The target was the YjbR protein from Paenibacillaceae.

Target sequence: MITEDQIRRYALSLPETDEVDHWGKPSFRVKNKIYAVIQPDGVTLLVKLTAEDREAYTTIDPEVYRVPPKYPTLNYVIIQLELVDPNELNSLIFKAWSLVAPKRVVKSFIT

Starting minibinder sequence: SLMEKADEIIEELMEKHGMTEEEKKKIKKDLKEVREKFREAIKMLRESGSTEGVKEFVKAQKRLLRKYRNDPKAKSYLMDLFVELYKMLYRLMQ

Backbone model:
Amino acid sequence: MITEDQIRRYALSLPETDEVDHWGKPSFRVKNKIYAVIQPDGVTLLVKLTAEDREAYTTIDPEVYRVPPKYPTLNYVIIQLELVDPNELNSLIFKAWSLVAPKRVVKSFIT
Amino acid sequence: SLMEKADEIIEELMEKHGMTEEEKKKIKKDLKEVREKFREAIKMLRESGSTEGVKEFVKAQKRLLRKYRNDPKAKSYLMDLFVELYKMLYRLMQ
């Protein structure tokens, strides 16, 4: 099972990521823009996605990926950490980071 | 065409995920049904606006994800592929 410390280590490895308290929850941000939030249950992660990606993931694998009931109009996905493949989780954290990070930082990191 | 783009994505993601020729052969055999369902989904959306082909496509890809549930490399590849193919249908539904 993927742990909070594993998520933190990966997120903090991405350029310009800061961990910031978000209403009692660890959040990961670039220049104060949130891209991931560890949920209080310790078994789900909220990540930012495009609307298209959210629709695809939640349709294809609804046991793992769900629309946040409290924020259905925001482009976030709730990920079930007990069920998600670790490589897929890291890929999604990377996608979320790339949505909020400056384009020059993303481009520099990819090369 | 969308089918040509889908075939390009199939190959590009196999390279990105470092698939061996044996892995490619096995997965391509299993992708034949999903690929046919994708073609039918496009056809039904274009001819009648019906989403029934999309529903059948989603069922087929879920079956394949279940088949590979104990193969993390193949499952990761299939998830990436199916997300991209579904987004193509989603844009067509818009």
């Amino acid at each position: 099972m993927i742990t909070e410390d594993q998520i933190r280590r990966y997120a903090l490895s991405l350029p310009e990521t800061d961990e910031v308290d978000h209403w009692g929850k660890p959040s990961f941000r670039v220049k104060n823009k949130i891209y991931a939030v560890i949920q209080p249950d310790g078994v789900t992660l909220l990540v930012k996605l495009t609307a298209e990606d959210r629709e695809a993931y939640t349709t294809i694998d609804p046991e793992v990926y769900r629309v946040p009931p409290k924020y259905p109009t925001l482009n976030y996905v709730i990920i079930q950490l007990e069920l998600v493949d670790p490589n897929e989780l890291n890929s999604l954290i990377f996608k979320a980071w790339s949505l909020v990070a400056p384009k020059r930082v993303v481009k520099s990191f990819i090369t | 065409s969308l089918m040509e783009k889908a075939d390009e994505i199939i190959e590009e993601l196999m390279e990105k995920h470092g698939m061996t020729e044996e892995e490619k052969k096995k997965i391509k055999k299993d992708l034949k049904e999903v690929r046919e369902k994708f073609r039918e989904a496009i056809k039904m959306l274009r001819e009648s606006g019906s989403t029934e082909g999309v529903k059948e496509f989603v069922k087929a890809q879920k079956r394949l994800l279940r088949k590979y549930r104990n193969d993390p490399k193949a499952k990761s590849y299939l998830m990436d592929l199916f997300v991209e193919l579904y987004k193509m249908l989603y844009r067509l539904m818009q």

All structures and outcomes here came from computed predictions of the interface, and none reflects a measured affinity.

The first design made the swap K87R in the binder's fourth helix, and it underperformed the starting sequence in silico. K87 had lain against target E52 and D53, forming a salt bridge with D53. Arginine bridged to both acids but no longer packed against D53. Nearby, contact with target I60 shifted from binder K62 to Q61 and Y86. The extra salt bridge may not have paid for the altered fit, and lysine stayed.

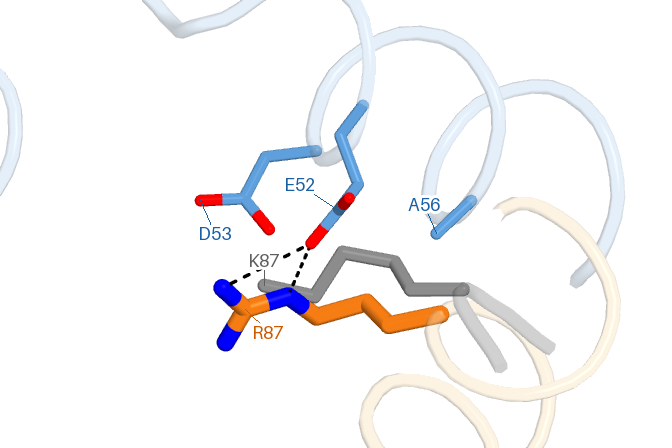
K87R beside target E52, D53 and A56, with the old side chain in gray, the new one in orange and target residues in blue. Dashes in these pictures mark polar contacts in a single prediction; the text counts only contacts that most of the models share.

Q61M/S76N outperformed the start in silico and became the running best. Binder position 61, in the third helix, only grazed target I60 as either residue. In the fourth helix, S76 had brushed target E88, while asparagine also reached lightly toward D85 and N87. Binder L65 gained contact with target I60, and binder F82 with target A56. Better hydrophobic packing may explain the gain, though neither swap was tested alone.

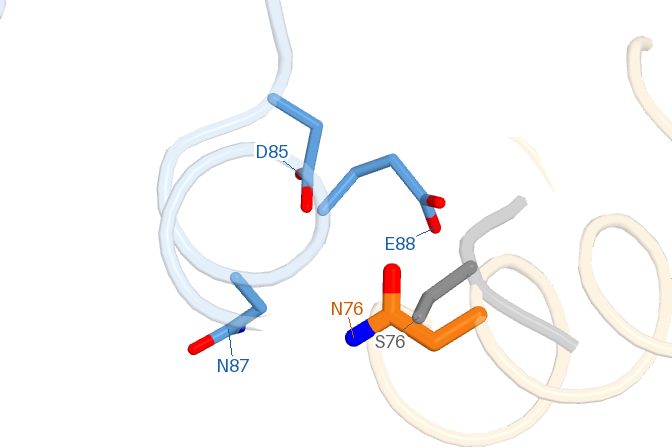
S76N with target D85, N87 and E88.

With K87Q, the design fell far below the running best in silico. Glutamine made a hydrogen bond to target D53 but gave up lysine's salt bridge and its packing against E52 and D53. A neutral amide seemed a poor substitute for a positive charge beside these acids.

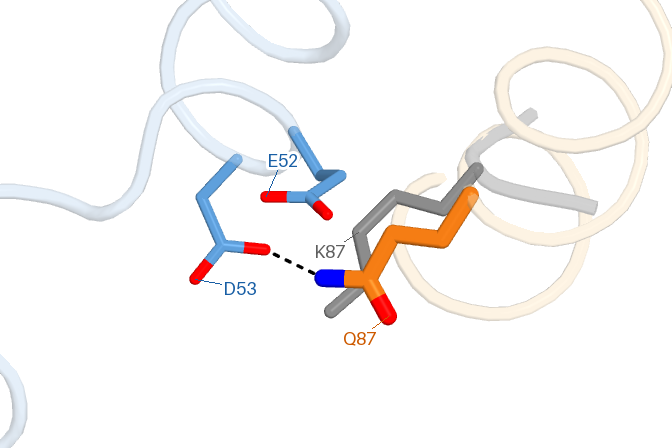
K87Q with target E52 and D53.

M79A also underperformed in silico by a wide margin. From the fourth helix, methionine had reached target Y57, I60 and E88, whereas alanine only skimmed E88. Binder F82 also lost contact with target A56. A methyl group was probably too short to cover the hydrophobic surface of Y57 and I60, so M79 was retained.

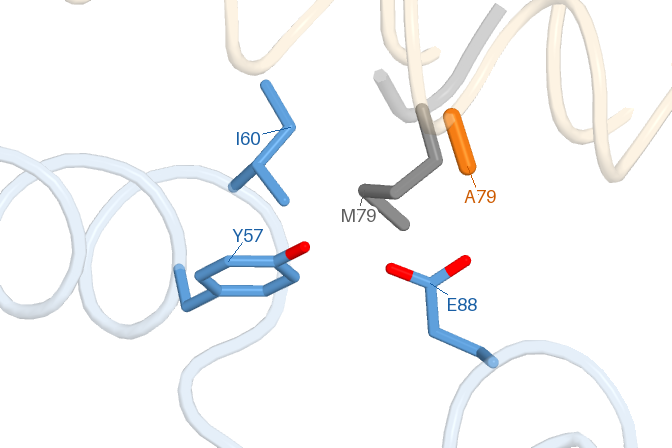
M79A with target Y57, I60 and E88.

Next came F82M, which underperformed the running best in silico. The phenylalanine ring in the fourth helix had rested on target A56 and I60, and methionine kept only I60. Binder V83 picked up contact with I60 while binder L65 lost it. The flexible chain perhaps filled this space less well than the flat ring.

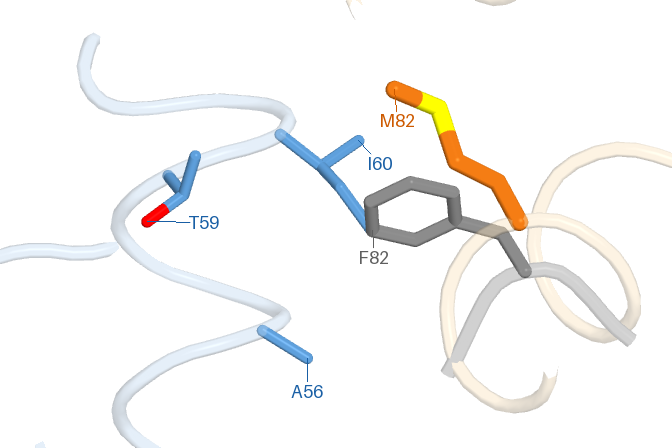
F82M with target A56, T59 and I60.

I9V/K28Y/K29R/R69K left the design about level with the running best in silico. These binder positions lay in the first helix, the second helix and a loop, and none held a lasting contact with the target before or after. That fitted the unchanged result, and the swaps were not kept.

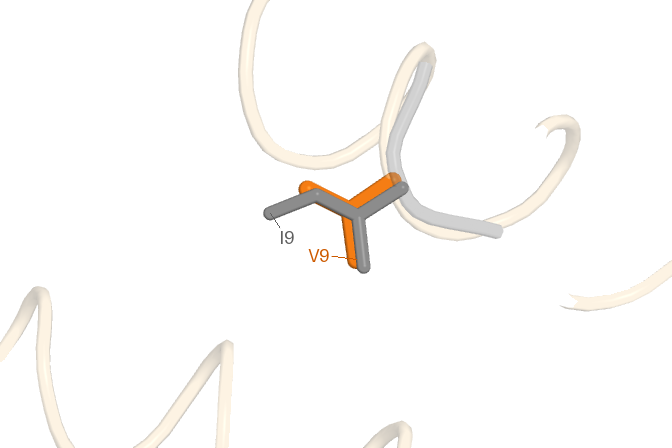
I9V, with no target residue near enough to be drawn.

The single swap K75E underperformed in silico. Lysine, early in the binder's fourth helix, had made only glancing contact with target D85. Glutamate placed a negative charge beside that aspartate, so repulsion was a likely cause, and the swap was dropped.

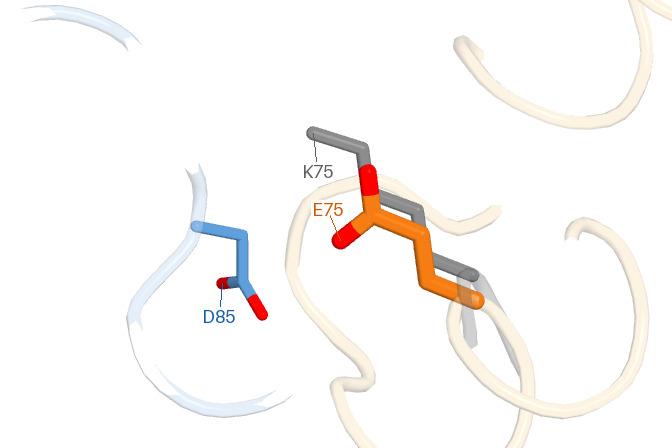
K75E with target D85.

One position earlier, A74L outperformed the running best in silico and was carried forward. Neither alanine nor leucine touched the target consistently, so the contacts did not explain the gain. Leucine might have steadied the binder's own fold, but that remained a guess.

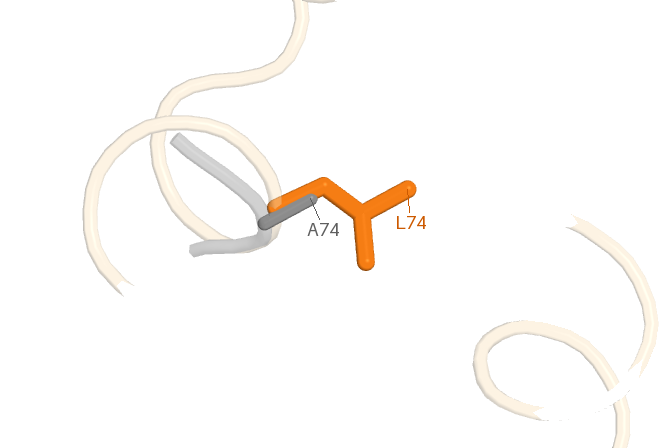
A74L, with no target residue within drawing range.

E47A/K75R roughly matched the new running best in silico. Binder position 47, in the second helix, stayed clear of the target. At position 75, arginine replaced lysine's faint contact with target D85 with a salt bridge to target E88. The bridge brought no net gain in this pairing, and neither swap was adopted.

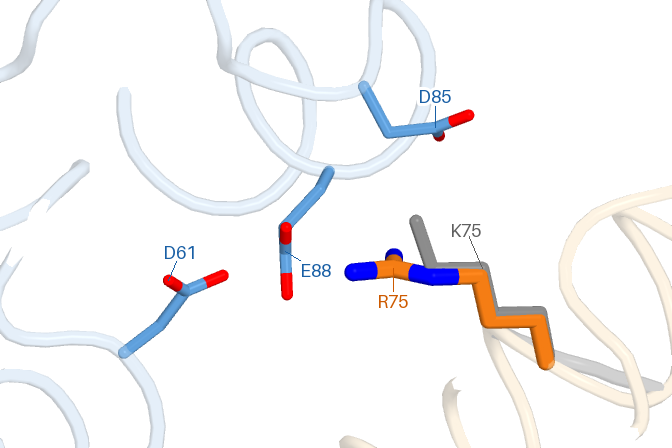
K75R with target D61, D85 and E88.

D80Y/F82L/K87M/Y90D, all in the fourth helix, underperformed heavily in silico. The complex could not be modelled reliably, leaving only the old contacts to reason from. The swaps removed binder D80 from near the similarly charged target E88, but also took away F82's ring on target A56 and I60, K87's bridge to target D53, and Y90's packing against target E52 and E55. An aspartate at position 90 could have repelled those glutamates, though the loss could not be assigned to one swap.

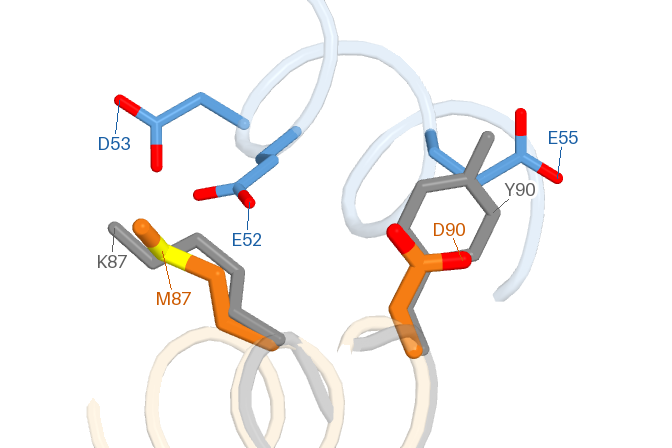
K87M and Y90D laid onto the earlier design's pose, with target E52, D53 and E55.

The combination M19L/F57L/R69K/K75R outperformed the running best in silico and replaced it. Binder loop positions 19 and 69 and third-helix position 57 had no persistent target contact in either form. R75 traded lysine's light touch on target D85 for a salt bridge, this time with target D61. Binder N76 gained a hydrogen bond to target D85, and binder M61 settled against target I60. Meanwhile, binder L65 eased off I60, F82 left target A56, and K87 came near the positive target K95.

The new polar contacts plausibly helped. However, K75R and R69K had each appeared in a design that made no difference, so the credit stayed with the combination.

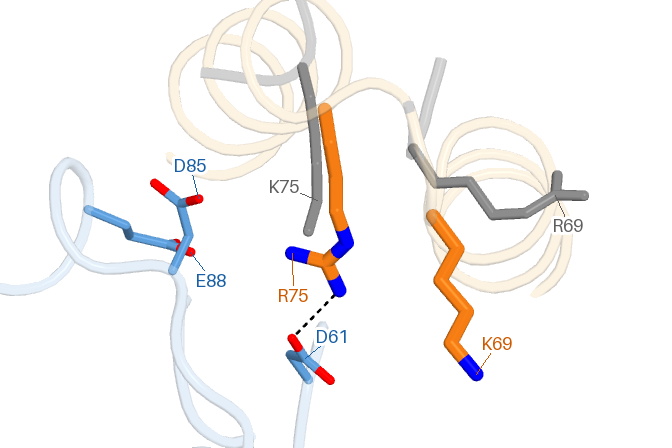
K75R and R69K with target D61, D85 and E88.

L65W/R75I/M79E/Y86Q fell far short of the running best in silico, and its placement on the target was uncertain. Binder L65 had only skimmed target I60, but R75 had bridged to target D61, M79 had nestled among target Y57, I60, D61 and Y65, and Y86 had covered target E55, A56 and T59. Putting glutamate into M79's largely hydrophobic site, next to an aspartate, was probably costly, although any of the swaps could have contributed.

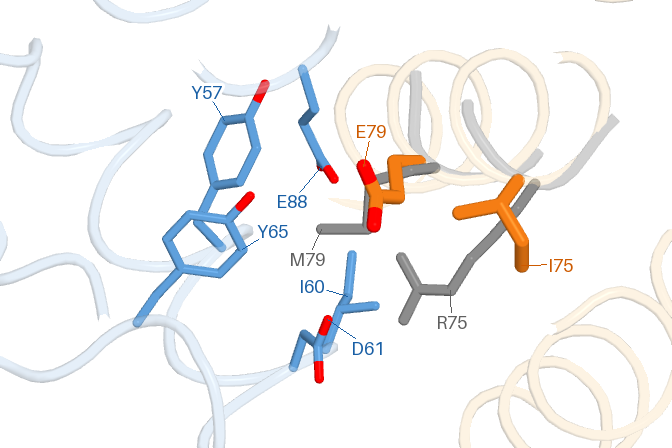
M79E and R75I laid onto the earlier design's pose, with target Y57, I60, D61, Y65 and E88.

V83M/Y90F underperformed in silico. Methionine kept valine's contacts with target A56 and Y57 and extended to D53, while phenylalanine lay against target E52 and E55 as tyrosine had. Binder Y86 gained a hydrogen bond to E55 and contact with target I60, and some proximity between like charges eased, but binder K87 stopped packing against D53. The longer methionine may have crowded that lysine, or the tyrosine hydroxyl may have mattered. Both swaps were set aside.

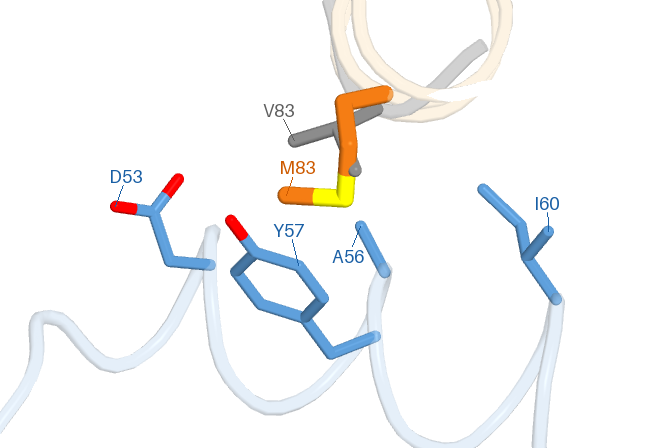
V83M with target D53, A56, Y57 and I60.

For N76L/Y90Q, the result was again underperformance in silico. Leucine lost asparagine's hydrogen bond to target D85 and leaned on target N87 and E88 instead. Glutamine hydrogen-bonded to target E55, as binder Y86 now did too, but lacked the ring's contact with target E52. Binder R91 also stopped packing against E52. The new bonds apparently did not offset these losses, and the two swaps could not be separated.

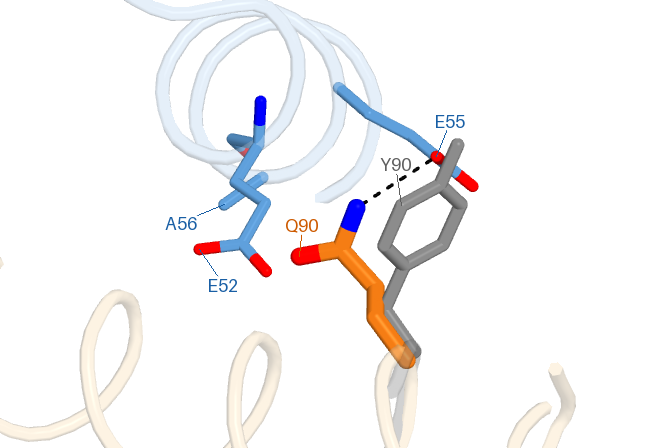
Y90Q with target E52, E55 and A56.

L65M/F82W underperformed the running best sharply in silico. Binder position 65 remained at the fringe of target I60. Tryptophan kept phenylalanine's contact with I60, added target T59 and hydrogen-bonded to the backbone of target A56. Yet binder Y86 lost T59, and binder K87 no longer lay against target D53. The larger ring may have displaced its neighbors along the helix, though L65M could have shared the blame.

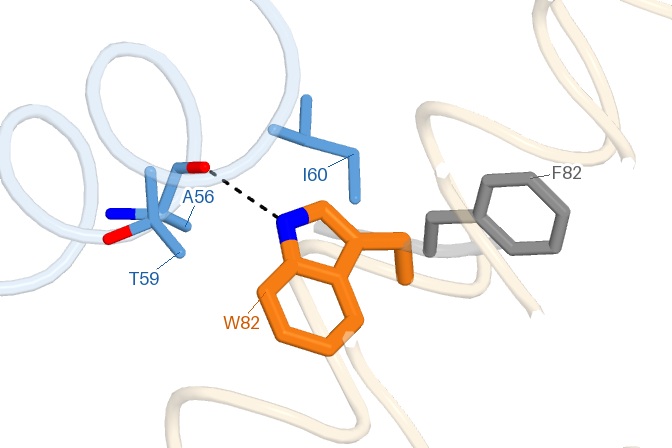
F82W with target A56, T59 and I60.

With K62T/Y86E, the design underperformed badly in silico and yielded no dependable binding geometry. K62, in the binder's third helix, had stretched across target I60 and P62, and Y86 had covered target E55, A56 and T59. Threonine offered less reach, while glutamate would have replaced a broad ring with a negative charge near E55. Either could have undermined the interface.

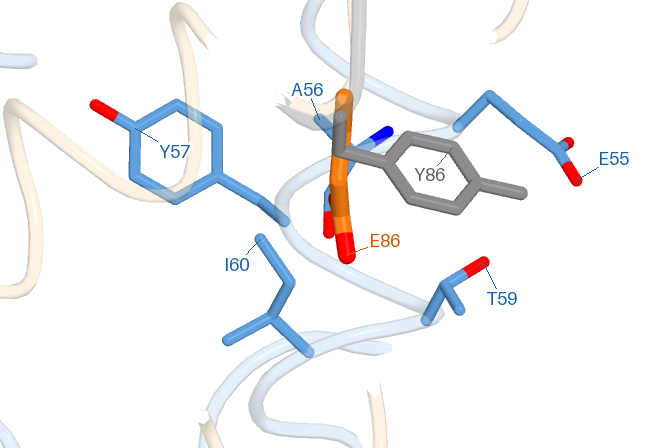
Y86E laid onto the earlier design's pose, with target E55, A56, Y57, T59 and I60.

The best design overall carried M19L/F57L/Q61M/R69K/A74L/K75R/S76N. It far outperformed the start in silico, and its interface was predicted with confidence.

Final sequence: SLMEKADEIIEELMEKHGLTEEEKKKIKKDLKEVREKFREAIKMLRESGSTEGVKELVKAMKRLLRKYKNDPKLRNYLMDLFVELYKMLYRLMQ

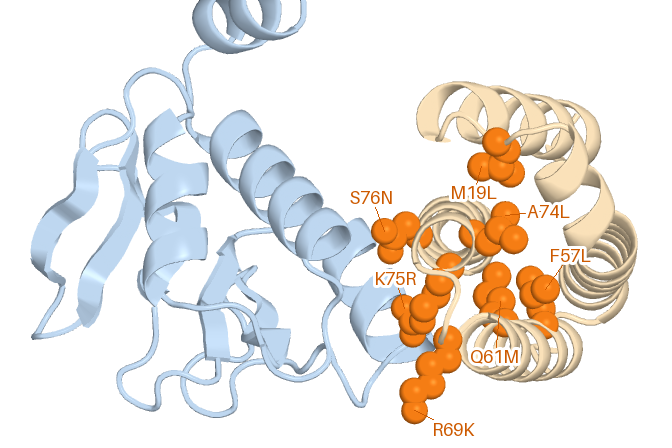
The final complex, with the target in pale blue, the binder in pale orange and side chains that differ from the start as orange spheres.

For this target, the predictions favored a binder that covered the hydrophobic patch of A56, Y57 and I60 and met the surrounding acids with positive or polar side chains. The binder's fourth helix carried most of the interface. It did best with a long hydrophobic methionine at 79 and a phenylalanine at 82, both supported by single swaps, alongside a compact valine at 83 and tyrosines at 86 and 90, which were changed only in combinations. From the third helix, binder V58 met target T59, while M61 and K62 helped cover target I60.

Around that core, the predictions favored lysine at binder position 87 over both arginine and glutamine for target D53. The best design also paired binder R91 with target E52, R75 with target D61 and N76 with target D85, though none of these was tested in isolation. Leucine at 74 helped without a steady target contact.

The predictions argued against shrinking M79, neutralizing K87 or placing an acid at 75. With less certainty, they also disfavored acids at 79, 86 and 90 and bulkier side chains at 82 and 83. An added salt bridge or hydrogen bond was no guarantee of better predicted binding, especially when existing packing was lost along the way.